# Minibinder changes against an EFTu/EF1A C-terminal domain protein

The target was a translation elongation factor EFTu/EF1A C-terminal domain-containing protein from Gammaproteobacteria.

Target sequence: MYSFNDNLDVIDDKPIKIIAKVSLFKTEEGGRHTPVVGAVAFRPNHNFGSAENRNFYIGQINFEKDDLVKPGEERTVEIVFLNVRGLKELLRIGTEWRIQEGPTLIAIGEVLKVET

Starting binder: QWSFQMMNNLLLQIYLFPKDMREPEVRSAYKDRIKDAIGDLRKKDDPAYKKLADALEKLLEALEKDPEEIKKAVEEARKKLEEAYEEEERENQ

Predicted complex (target, then binder):
């Protein structure tokens, strides 16, 4: 497998799981125009830096299957990340980070619990 | 708007999870992101970016196909992304 990204070096097949509060921005704040459908796989980009940061991580946000999460709402959910170099050290209880779809900032996450 | 890192992460997501494209809402969401990235690339009037945009258009078509064809299209787009990144790095020296 050739390298897609020098910053996304997967170091373990076992993913990193956390419990996080995910707070979606309202549409008028620049967030999504449509709800997130809980039954559908949702893998936005996770940015633990400033708005100018280029290091993005991949993690599936697991909303409840029958949920419909509207812009401006928040949920406490499991997030399952690819276990790449450097990520584990960023995932500390209380850490807030930016959640994006491409260049669009759609939510803020807050780490509540880190699982193994 | 779209950085090389954002495009690389988009490609990696599709490469690692090509079976997710079987779900129409997932496929449509990725197509929208790819189309948005293509739009940004074509505004720049740069041969390397044009080649990358062309590869991304082929990926759009491939998202309707089976996982192996999706992965192949991602690999081609990744090659064009690397070429564009290297060209920009050379120009910034």
């Amino acid at each position: 497998m050739y390298s897609f990204n020098d910053n996304l070096d997967v170091i373990d097949d076992k993913p990193i799981k956390i419990i996080a509060k995910v707070s979606l921005f309202k549409t008028e704040e620049g967030g999504r125009h449509t709800p997130v459908v809980g039954a559908v796989a949702f893998r936005p980009n996770h940015n633990f830096g400033s708005a100018e940061n280029r290091n993005f991580y991949i993690g599936q946000i697991n909303f409840e299957k029958d949920d419909l999460v509207k812009p401006g709402e928040e949920r406490t959910v499991e997030i399952v990340f690819l276990n790449v170099r450097g990520l584990k050290e960023l995932l500390r209880i209380g850490t807030e980070w930016r959640i994006q779809e491409g260049p669009t900032l759609i939510a803020i996450g807050e780490v509540l619990k880190v699982e193994t | 708007q779209w950085s090389f890192q954002m495009m690389n992460n988009l490609l990696l997501q599709i490469y690692l999870f090509p079976k997710d494209m079987r779900e129409p809402e997932v496929r449509s969401a990725y197509k929208d992101r790819i189309k948005d990235a293509i739009g940004d690339l074509r505004k720049k009037d740069d041969p390397a970016y044009k080649k990358l945009a062309d590869a991304l258009e082929k990926l759009l078509e491939a998202l309707e196909k089976d996982p192996e064809e999706i992965k192949k299209a991602v690999e081609e787009a990744r090659k064009k992304l690397e070429e564009a990144y290297e060209e920009e790095e050379r120009e910034n020296q």

Every structure and change in binding described here was predicted by computation, and none was measured.

## Glutamine 13 to aspartate and glutamate 23 to glutamine

Changing glutamine 13 to aspartate and glutamate 23 to glutamine left the binder with stronger predicted binding. In the binder's first helix, Gln13 had hydrogen-bonded to target Asn45 and the Arg43 backbone and rested against Ile58. Asp13 traded these contacts for a salt bridge with Arg43. In a binder loop, Glu23 had made no lasting contact, while Gln23 grazed target Ala39 and Ala41. Binder Asn9 also gained a hydrogen bond to the target's Phe56 backbone.

The salt bridge was a plausible cause, but neither change was tested alone. Both were kept, making this mutant the parent, the best design so far and the base for further changes.

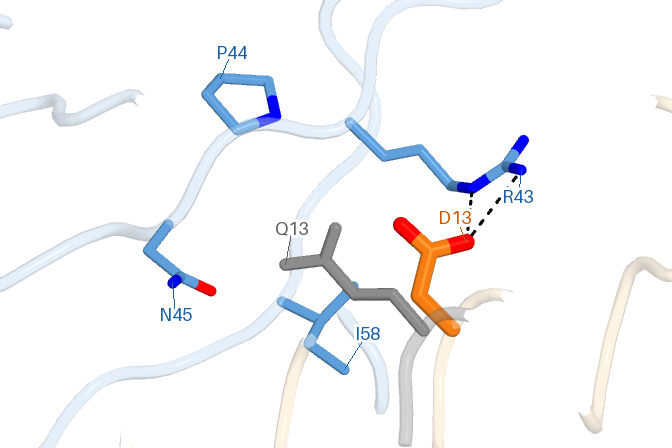
Binder glutamine 13 to aspartate near target Arg43, Asn45 and Ile58, with the old side chain gray, the new one orange and target residues blue. Here and below, any dashes link polar atoms that lie close in one sampled model; some don't hold up in repeat predictions, and the text doesn't count them.

## Leucine 12 to phenylalanine and arginine 78 to methionine

At first look, leucine 12 to phenylalanine with arginine 78 to methionine seemed to hurt predicted binding. Binder Leu12, in the first helix, had lain against target Phe4 and Ile58, whereas Phe12 met Ile58 and Leu82. In the fifth helix, binder Arg78 had also touched target Phe4, but Met78 found no steady partner. Losing cover on that aromatic ring may have mattered, though the effects could not be separated. Both changes were dropped.

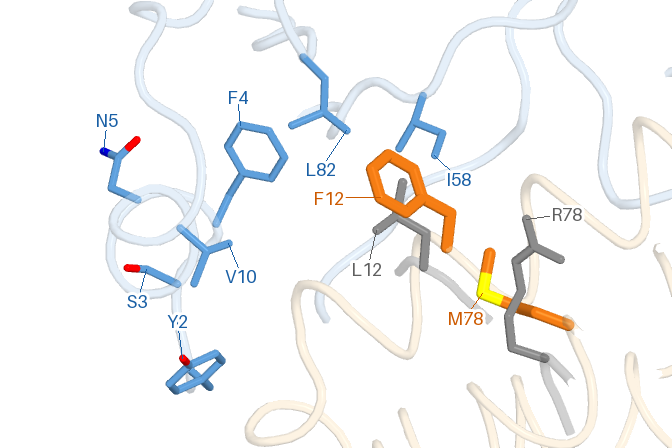
Binder leucine 12 to phenylalanine and arginine 78 to methionine, with target Phe4, Ile58 and Leu82.

## Valine 26 to isoleucine

The valine 26 to isoleucine mutant, set against the parent, was a much weaker binder in the prediction. Both side chains reached from the binder's third helix to target Val40, and binder Glu82 gained a contact with target Phe4. The contacts did not explain the loss, although the extra carbon may have crowded a close fit against the target's loop. Val26 stayed.

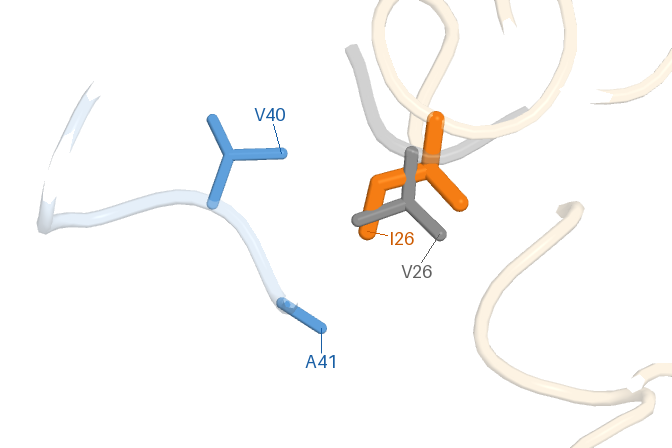
Binder valine 26 to isoleucine beside target Val40 and Ala41.

## Asparagine 8 to tyrosine

Changing asparagine 8 to tyrosine left the binder about equally good in the model. Binder Asn8, in the first helix, had touched target Phe4, and the larger ring extended to Met1 and Ser3 as well. Binder Leu11 picked up target Phe4, while binder Leu16 lost target Leu82. Covering more of the target's N-terminus apparently brought no net benefit, and the parent was retained.

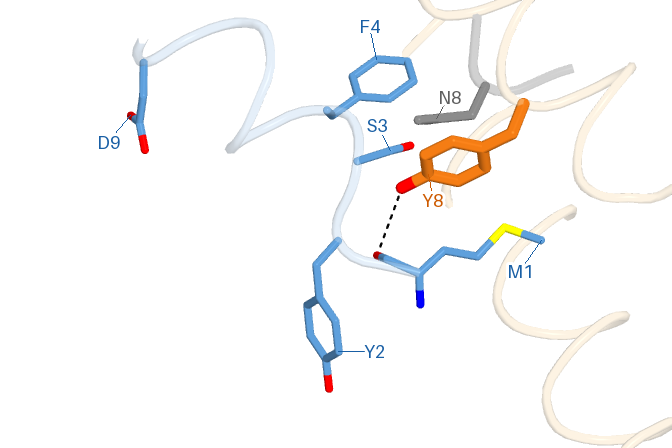
Binder asparagine 8 to tyrosine near target Met1, Ser3 and Phe4.

## Aspartate 20 to glutamate

Aspartate 20 to glutamate appeared to hurt predicted binding badly. Binder Asp20, in the second helix, had formed a salt bridge with target Arg43, and Glu20 still did, so the contacts gave no clear explanation. The longer, more flexible side chain may have held the arginine in a less favorable arrangement. The change was discarded.

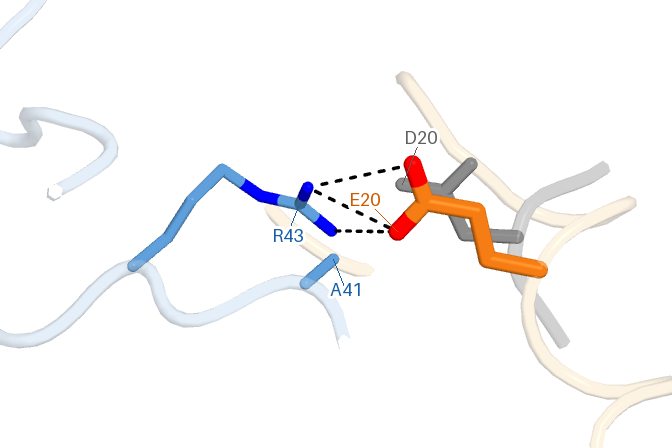
Binder aspartate 20 to glutamate beside target Ala41 and Arg43.

## Phenylalanine 17 to asparagine

Compared with the parent, the phenylalanine 17 to asparagine mutant was predicted to bind more weakly. From the loop after the binder's first helix, both residues touched target Arg43. An aromatic ring offers arginine a broad face and a possible cation–π interaction, which a small amide probably could not replace. New hydrogen bonds from binder Asn9 to target Asn7 and binder Arg78 to target Asn5 did not compensate. Phe17 stayed.

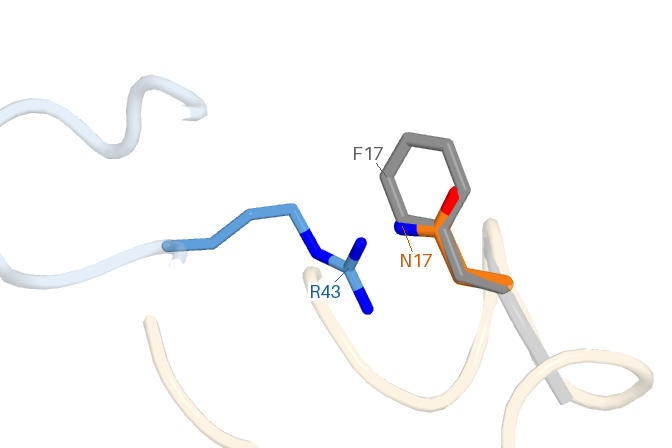
Binder phenylalanine 17 to asparagine next to target Arg43.

## Glutamine 5 to glutamate

Changing glutamine 5 to glutamate made for a stronger binder in the prediction. Early in the first helix, binder Gln5 had lain against target Arg54 and Phe56 and hydrogen-bonded to the Arg54 backbone. Glu5 kept both neighbors and replaced the hydrogen bond with a salt bridge to Arg54, while binder Asn9 settled against target Phe56. Adding a complementary charge with almost no change of shape was the likely benefit. This mutant became the parent.

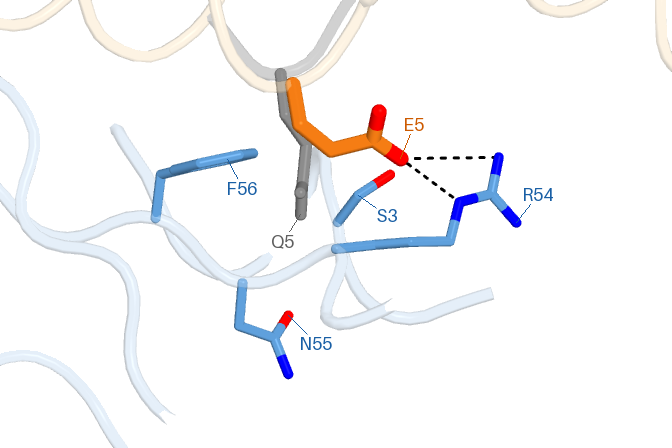
Binder glutamine 5 to glutamate near target Arg54 and Phe56.

## Aspartate 20 to glycine

Aspartate 20 to glycine seemed to damage predicted binding severely. The parent's salt bridge from this position to target Arg43 was no longer possible, and the mutant could not be placed reliably on the target. Glycine removes the charge and also tends to loosen helices, so either effect could have contributed. Asp20 was retained.

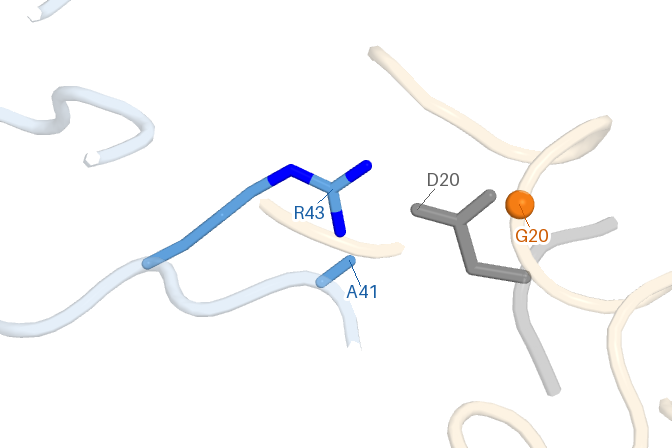
Binder aspartate 20 to glycine with target Ala41 and Arg43.

## Leucine 16 to glutamate

The leucine 16 to glutamate mutant was modelled as a far weaker binder than the parent. Binder Leu16, late in the first helix, had made a hydrophobic contact with target Leu82. With Glu16, the binder shifted on the target and the new side chain only brushed target Asn5. Binder Leu12 lost target Asn7, and binder Tyr85 lost target Met1. A carboxylate was probably too costly to bury against a leucine, and the change was dropped.

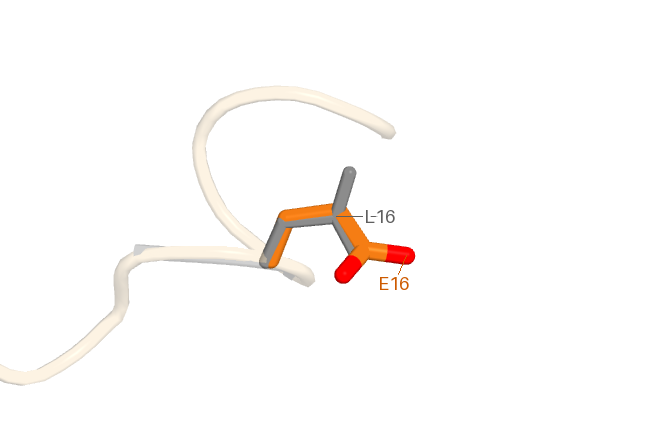
Binder leucine 16 to glutamate, with the parent superimposed on the mutant's pose.

## Glutamate 5 to glutamine and aspartate 13 to glutamate

Changing glutamate 5 to glutamine and aspartate 13 to glutamate left a much weaker predicted binder. Binder Gln5 kept target Phe56 but lost the salt bridge to Arg54. Binder Glu13 gave up the bridge to target Arg43, instead hydrogen-bonding to Asn45 and leaning on Ile58. Contacts made by binder Asn9 and Leu16 also fell away. The lost charge pairs offered a likely explanation, though this mutant could not apportion the cost. Neither change was kept.

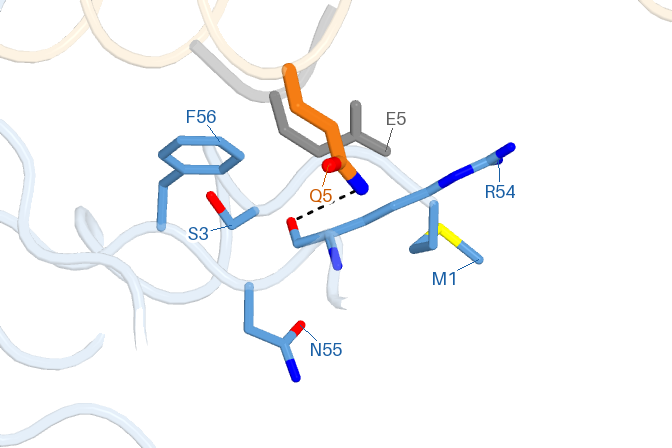
Binder glutamate 5 to glutamine near target Arg54 and Phe56.

## Aspartate 13 to glutamate and glutamate 25 to arginine

Together, aspartate 13 to glutamate and glutamate 25 to arginine appeared to hurt predicted binding greatly. Binder Glu13 again lay against target Ile58 without bridging to Arg43, and binder Asn9 lost its own contact with Ile58. In the binder's third helix, Arg25 touched target Val40 just as Glu25 had. The contacts pointed toward position 13, but the charge reversal at 25 could not be cleared. The parent stood.

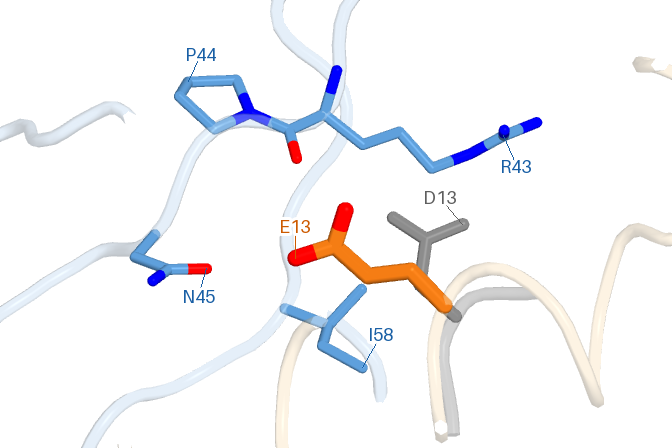
Binder aspartate 13 to glutamate among target Arg43, Asn45 and Ile58.

## Leucine 12 to asparagine

Set against the parent, the leucine 12 to asparagine mutant was a roughly equivalent binder in the prediction. Binder Leu12 had rested against target Asn7, Leu8 and Ile58. Asn12 lost Ile58 but kept the others, and hydrogen-bonded to target Asn7 and the Phe4 backbone. Binder Arg33 and Arg78 also gained hydrogen bonds to the target. Polar contacts seemed to offset the lost hydrophobic surface. With no clear gain, Leu12 stayed.

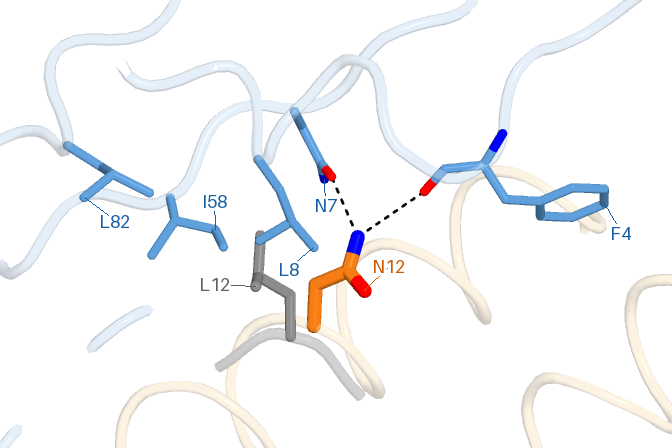
Binder leucine 12 to asparagine among target Phe4, Asn7, Leu8 and Ile58.

## Aspartate 20 to leucine

Changing aspartate 20 to leucine left the binder far weaker in the model, with no dependable position on the target. Leucine suits a helix but cannot pair with target Arg43, so backbone flexibility alone was an unlikely account of the glycine result. Taken with the glutamate mutant, this suggested that the site needed both a negative charge and a short reach. Asp20 remained.

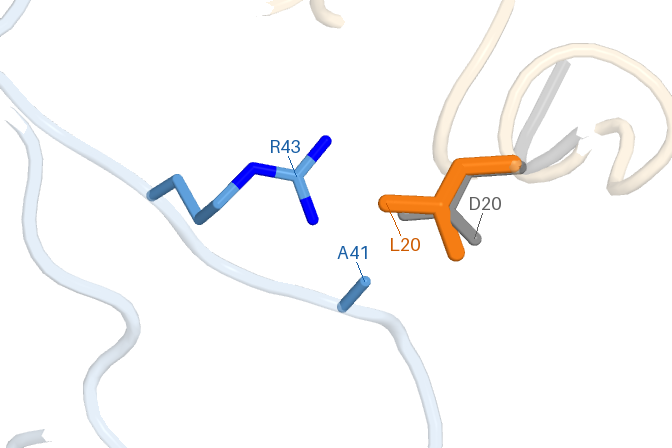
Binder aspartate 20 to leucine, with the mutant overlaid on the parent's pose beside target Ala41 and Arg43.

## Leucine 12 to phenylalanine

On its own, leucine 12 to phenylalanine seemed to hurt predicted binding severely. Binder Leu12 had fitted among target Asn7, Leu8 and Ile58, but the Phe12 mutant yielded no trustworthy placement. Since asparagine had been tolerated and both mutants carrying phenylalanine had lost ground, size probably mattered more here than hydrophobicity. The change was discarded.

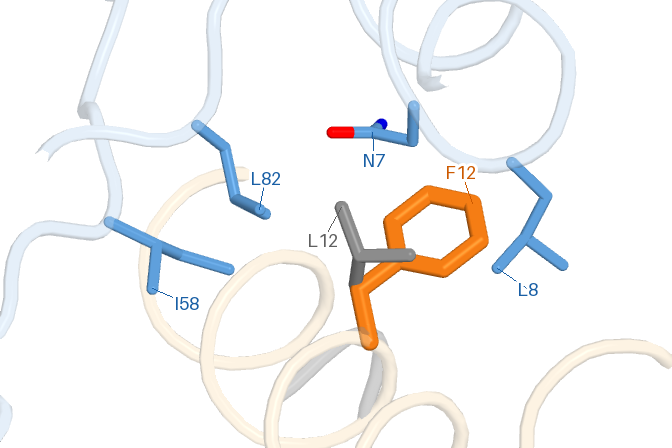
Binder leucine 12 to phenylalanine, with the mutant overlaid on the parent's pose near target Asn7, Leu8, Ile58 and Leu82.

## Asparagine 9 to alanine

The asparagine 9 to alanine mutant was predicted to bind the target more strongly than the parent. In the first helix, binder Asn9 had touched target Phe56 and Ile58 and hydrogen-bonded to the Phe56 backbone. Ala9 only skimmed those residues and Asn45. Binder Arg33 gained a hydrogen bond to the target's Arg43 backbone, while binder Leu12 and Tyr85 lost target Asn7 and Met1, respectively.

The direct contacts did not explain the gain. Alanine favors helices and is cheaper to bury than an amide, which may have outweighed the lost hydrogen bond. This mutant became the parent.

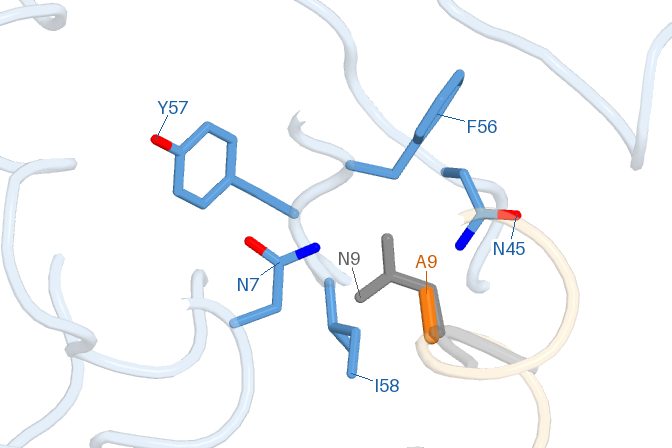
Binder asparagine 9 to alanine near target Asn45, Phe56 and Ile58.

## Aspartate 36 to tyrosine

Changing aspartate 36 to tyrosine left the binder with weaker predicted binding. Binder Asp36, in the third helix, had been in marginal contact with target Pro103, and Tyr36 was equally marginal against Thr104. The ring found no substantial surface to cover, but these faint contacts did not account for the decline. Asp36 stayed.

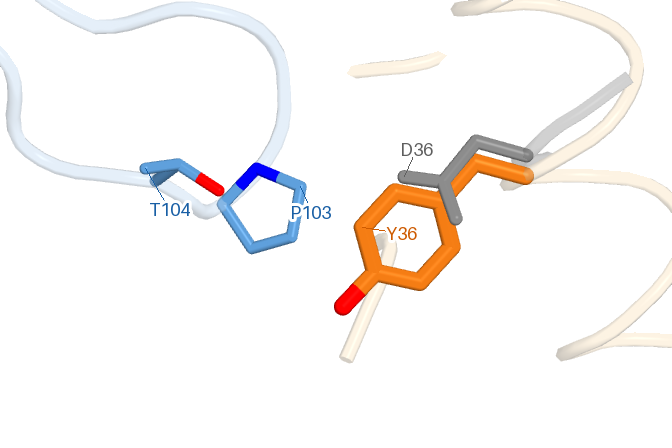
Binder aspartate 36 to tyrosine near target Pro103 and Thr104.

## Aspartate 13 to glutamate

Aspartate 13 to glutamate, with no accompanying change, appeared to hurt predicted binding sharply. Binder Glu13 kept target Ile58 but exchanged the Arg43 salt bridge for a hydrogen bond to Asn45. Binder Tyr30 and Arg33 lost their hydrogen bonds to target Arg43, and binder Val26 lost target Ala41.

This change alone was therefore enough for a large loss, consistent with the earlier double mutants. Like the original glutamine, glutamate reached toward Asn45, suggesting that the shorter aspartate was better placed to pair with the arginine. Asp13 was retained.

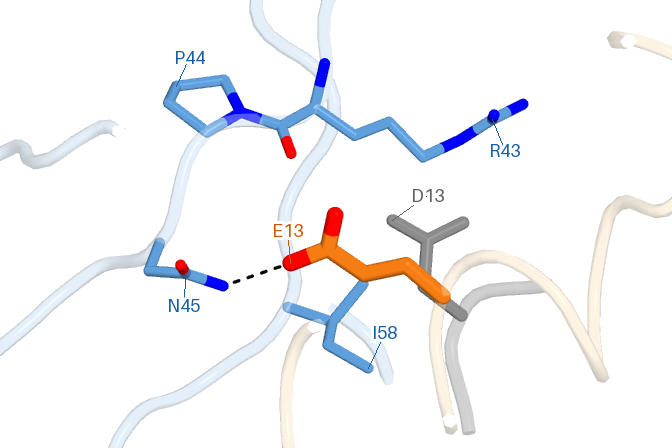
Binder aspartate 13 to glutamate with target Arg43, Asn45 and Ile58.

## Lysine 50 to glutamate and glutamate 82 to lysine

The mutant combining lysine 50 to glutamate with glutamate 82 to lysine was a weaker predicted binder than the parent. Position 50, in the binder's fourth helix, made no lasting target contact with either residue. In the fifth helix, binder Lys82 lay more fully against target Phe4 than Glu82 had, and binder Leu12 regained target Asn7. These contacts did not explain the loss, and neither reversal could be singled out. Both were dropped.

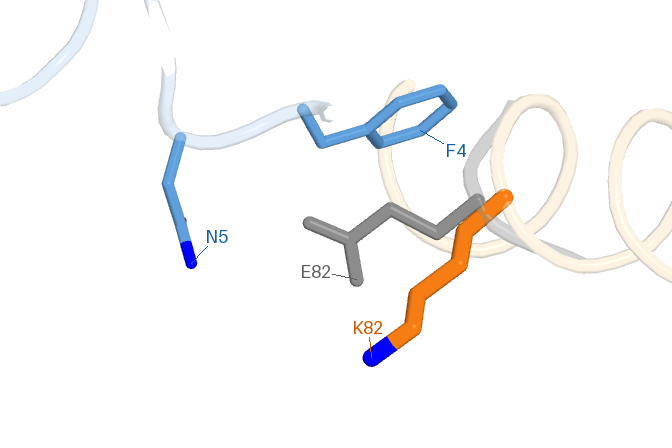
Binder glutamate 82 to lysine near target Phe4 and Asn5.

## The final design and what the target favored

The best design carried glutamine 5 to glutamate, asparagine 9 to alanine, glutamine 13 to aspartate and glutamate 23 to glutamine. It was predicted to bind far better than the starting design, with a confidently modelled interface.

Final binder: QWSFEMMNALLLDIYLFPKDMRQPEVRSAYKDRIKDAIGDLRKKDDPAYKKLADALEKLLEALEKDPEEIKKAVEEARKKLEEAYEEEERENQ

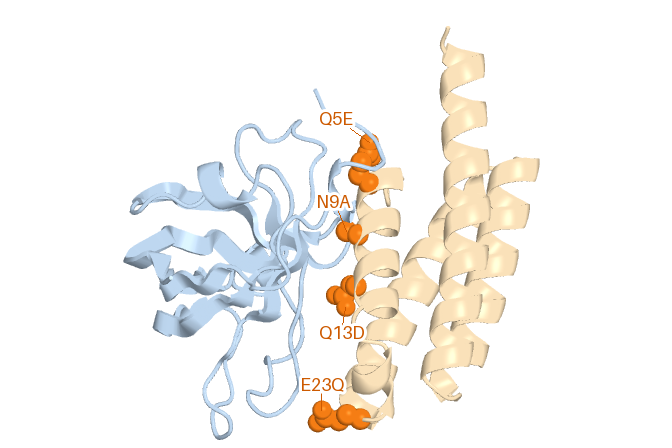
The whole final complex, with the target pale blue, the binder pale orange and side chains that differ from the start shown as orange spheres.

Above all, the predictions favored a close fit around target Arg43. Binder Asp13 and Asp20 formed salt bridges with it, Phe17 lay against it, and Tyr30 and Arg33 hydrogen-bonded to it. Short acidic side chains were preferred at 13 and 20, and an aromatic ring over a small amide at 17. Target Arg54 offered another charge pair, served by glutamate at binder position 5.

Along the binder's first helix, the predictions favored a small residue at 9, a medium-sized leucine or asparagine at 12, and hydrophobic leucine at 16 facing target Leu82. In the third helix, valine was preferred at 26, beside target Val40 and Ala41. Binder Trp2 and Met6 covered target Gly102 and Pro103, and binder Phe4, Leu81 and Tyr85 met the target's Phe4, but these positions were never varied.

The changes to avoid, according to the predictions, were lengthening either key aspartate, removing the charge at 20, introducing a charge at 16, and adding bulk at 12 or 26. Tyrosine at 8 or 36 brought no benefit, and side-chain length and placement appeared to matter more than extra contact.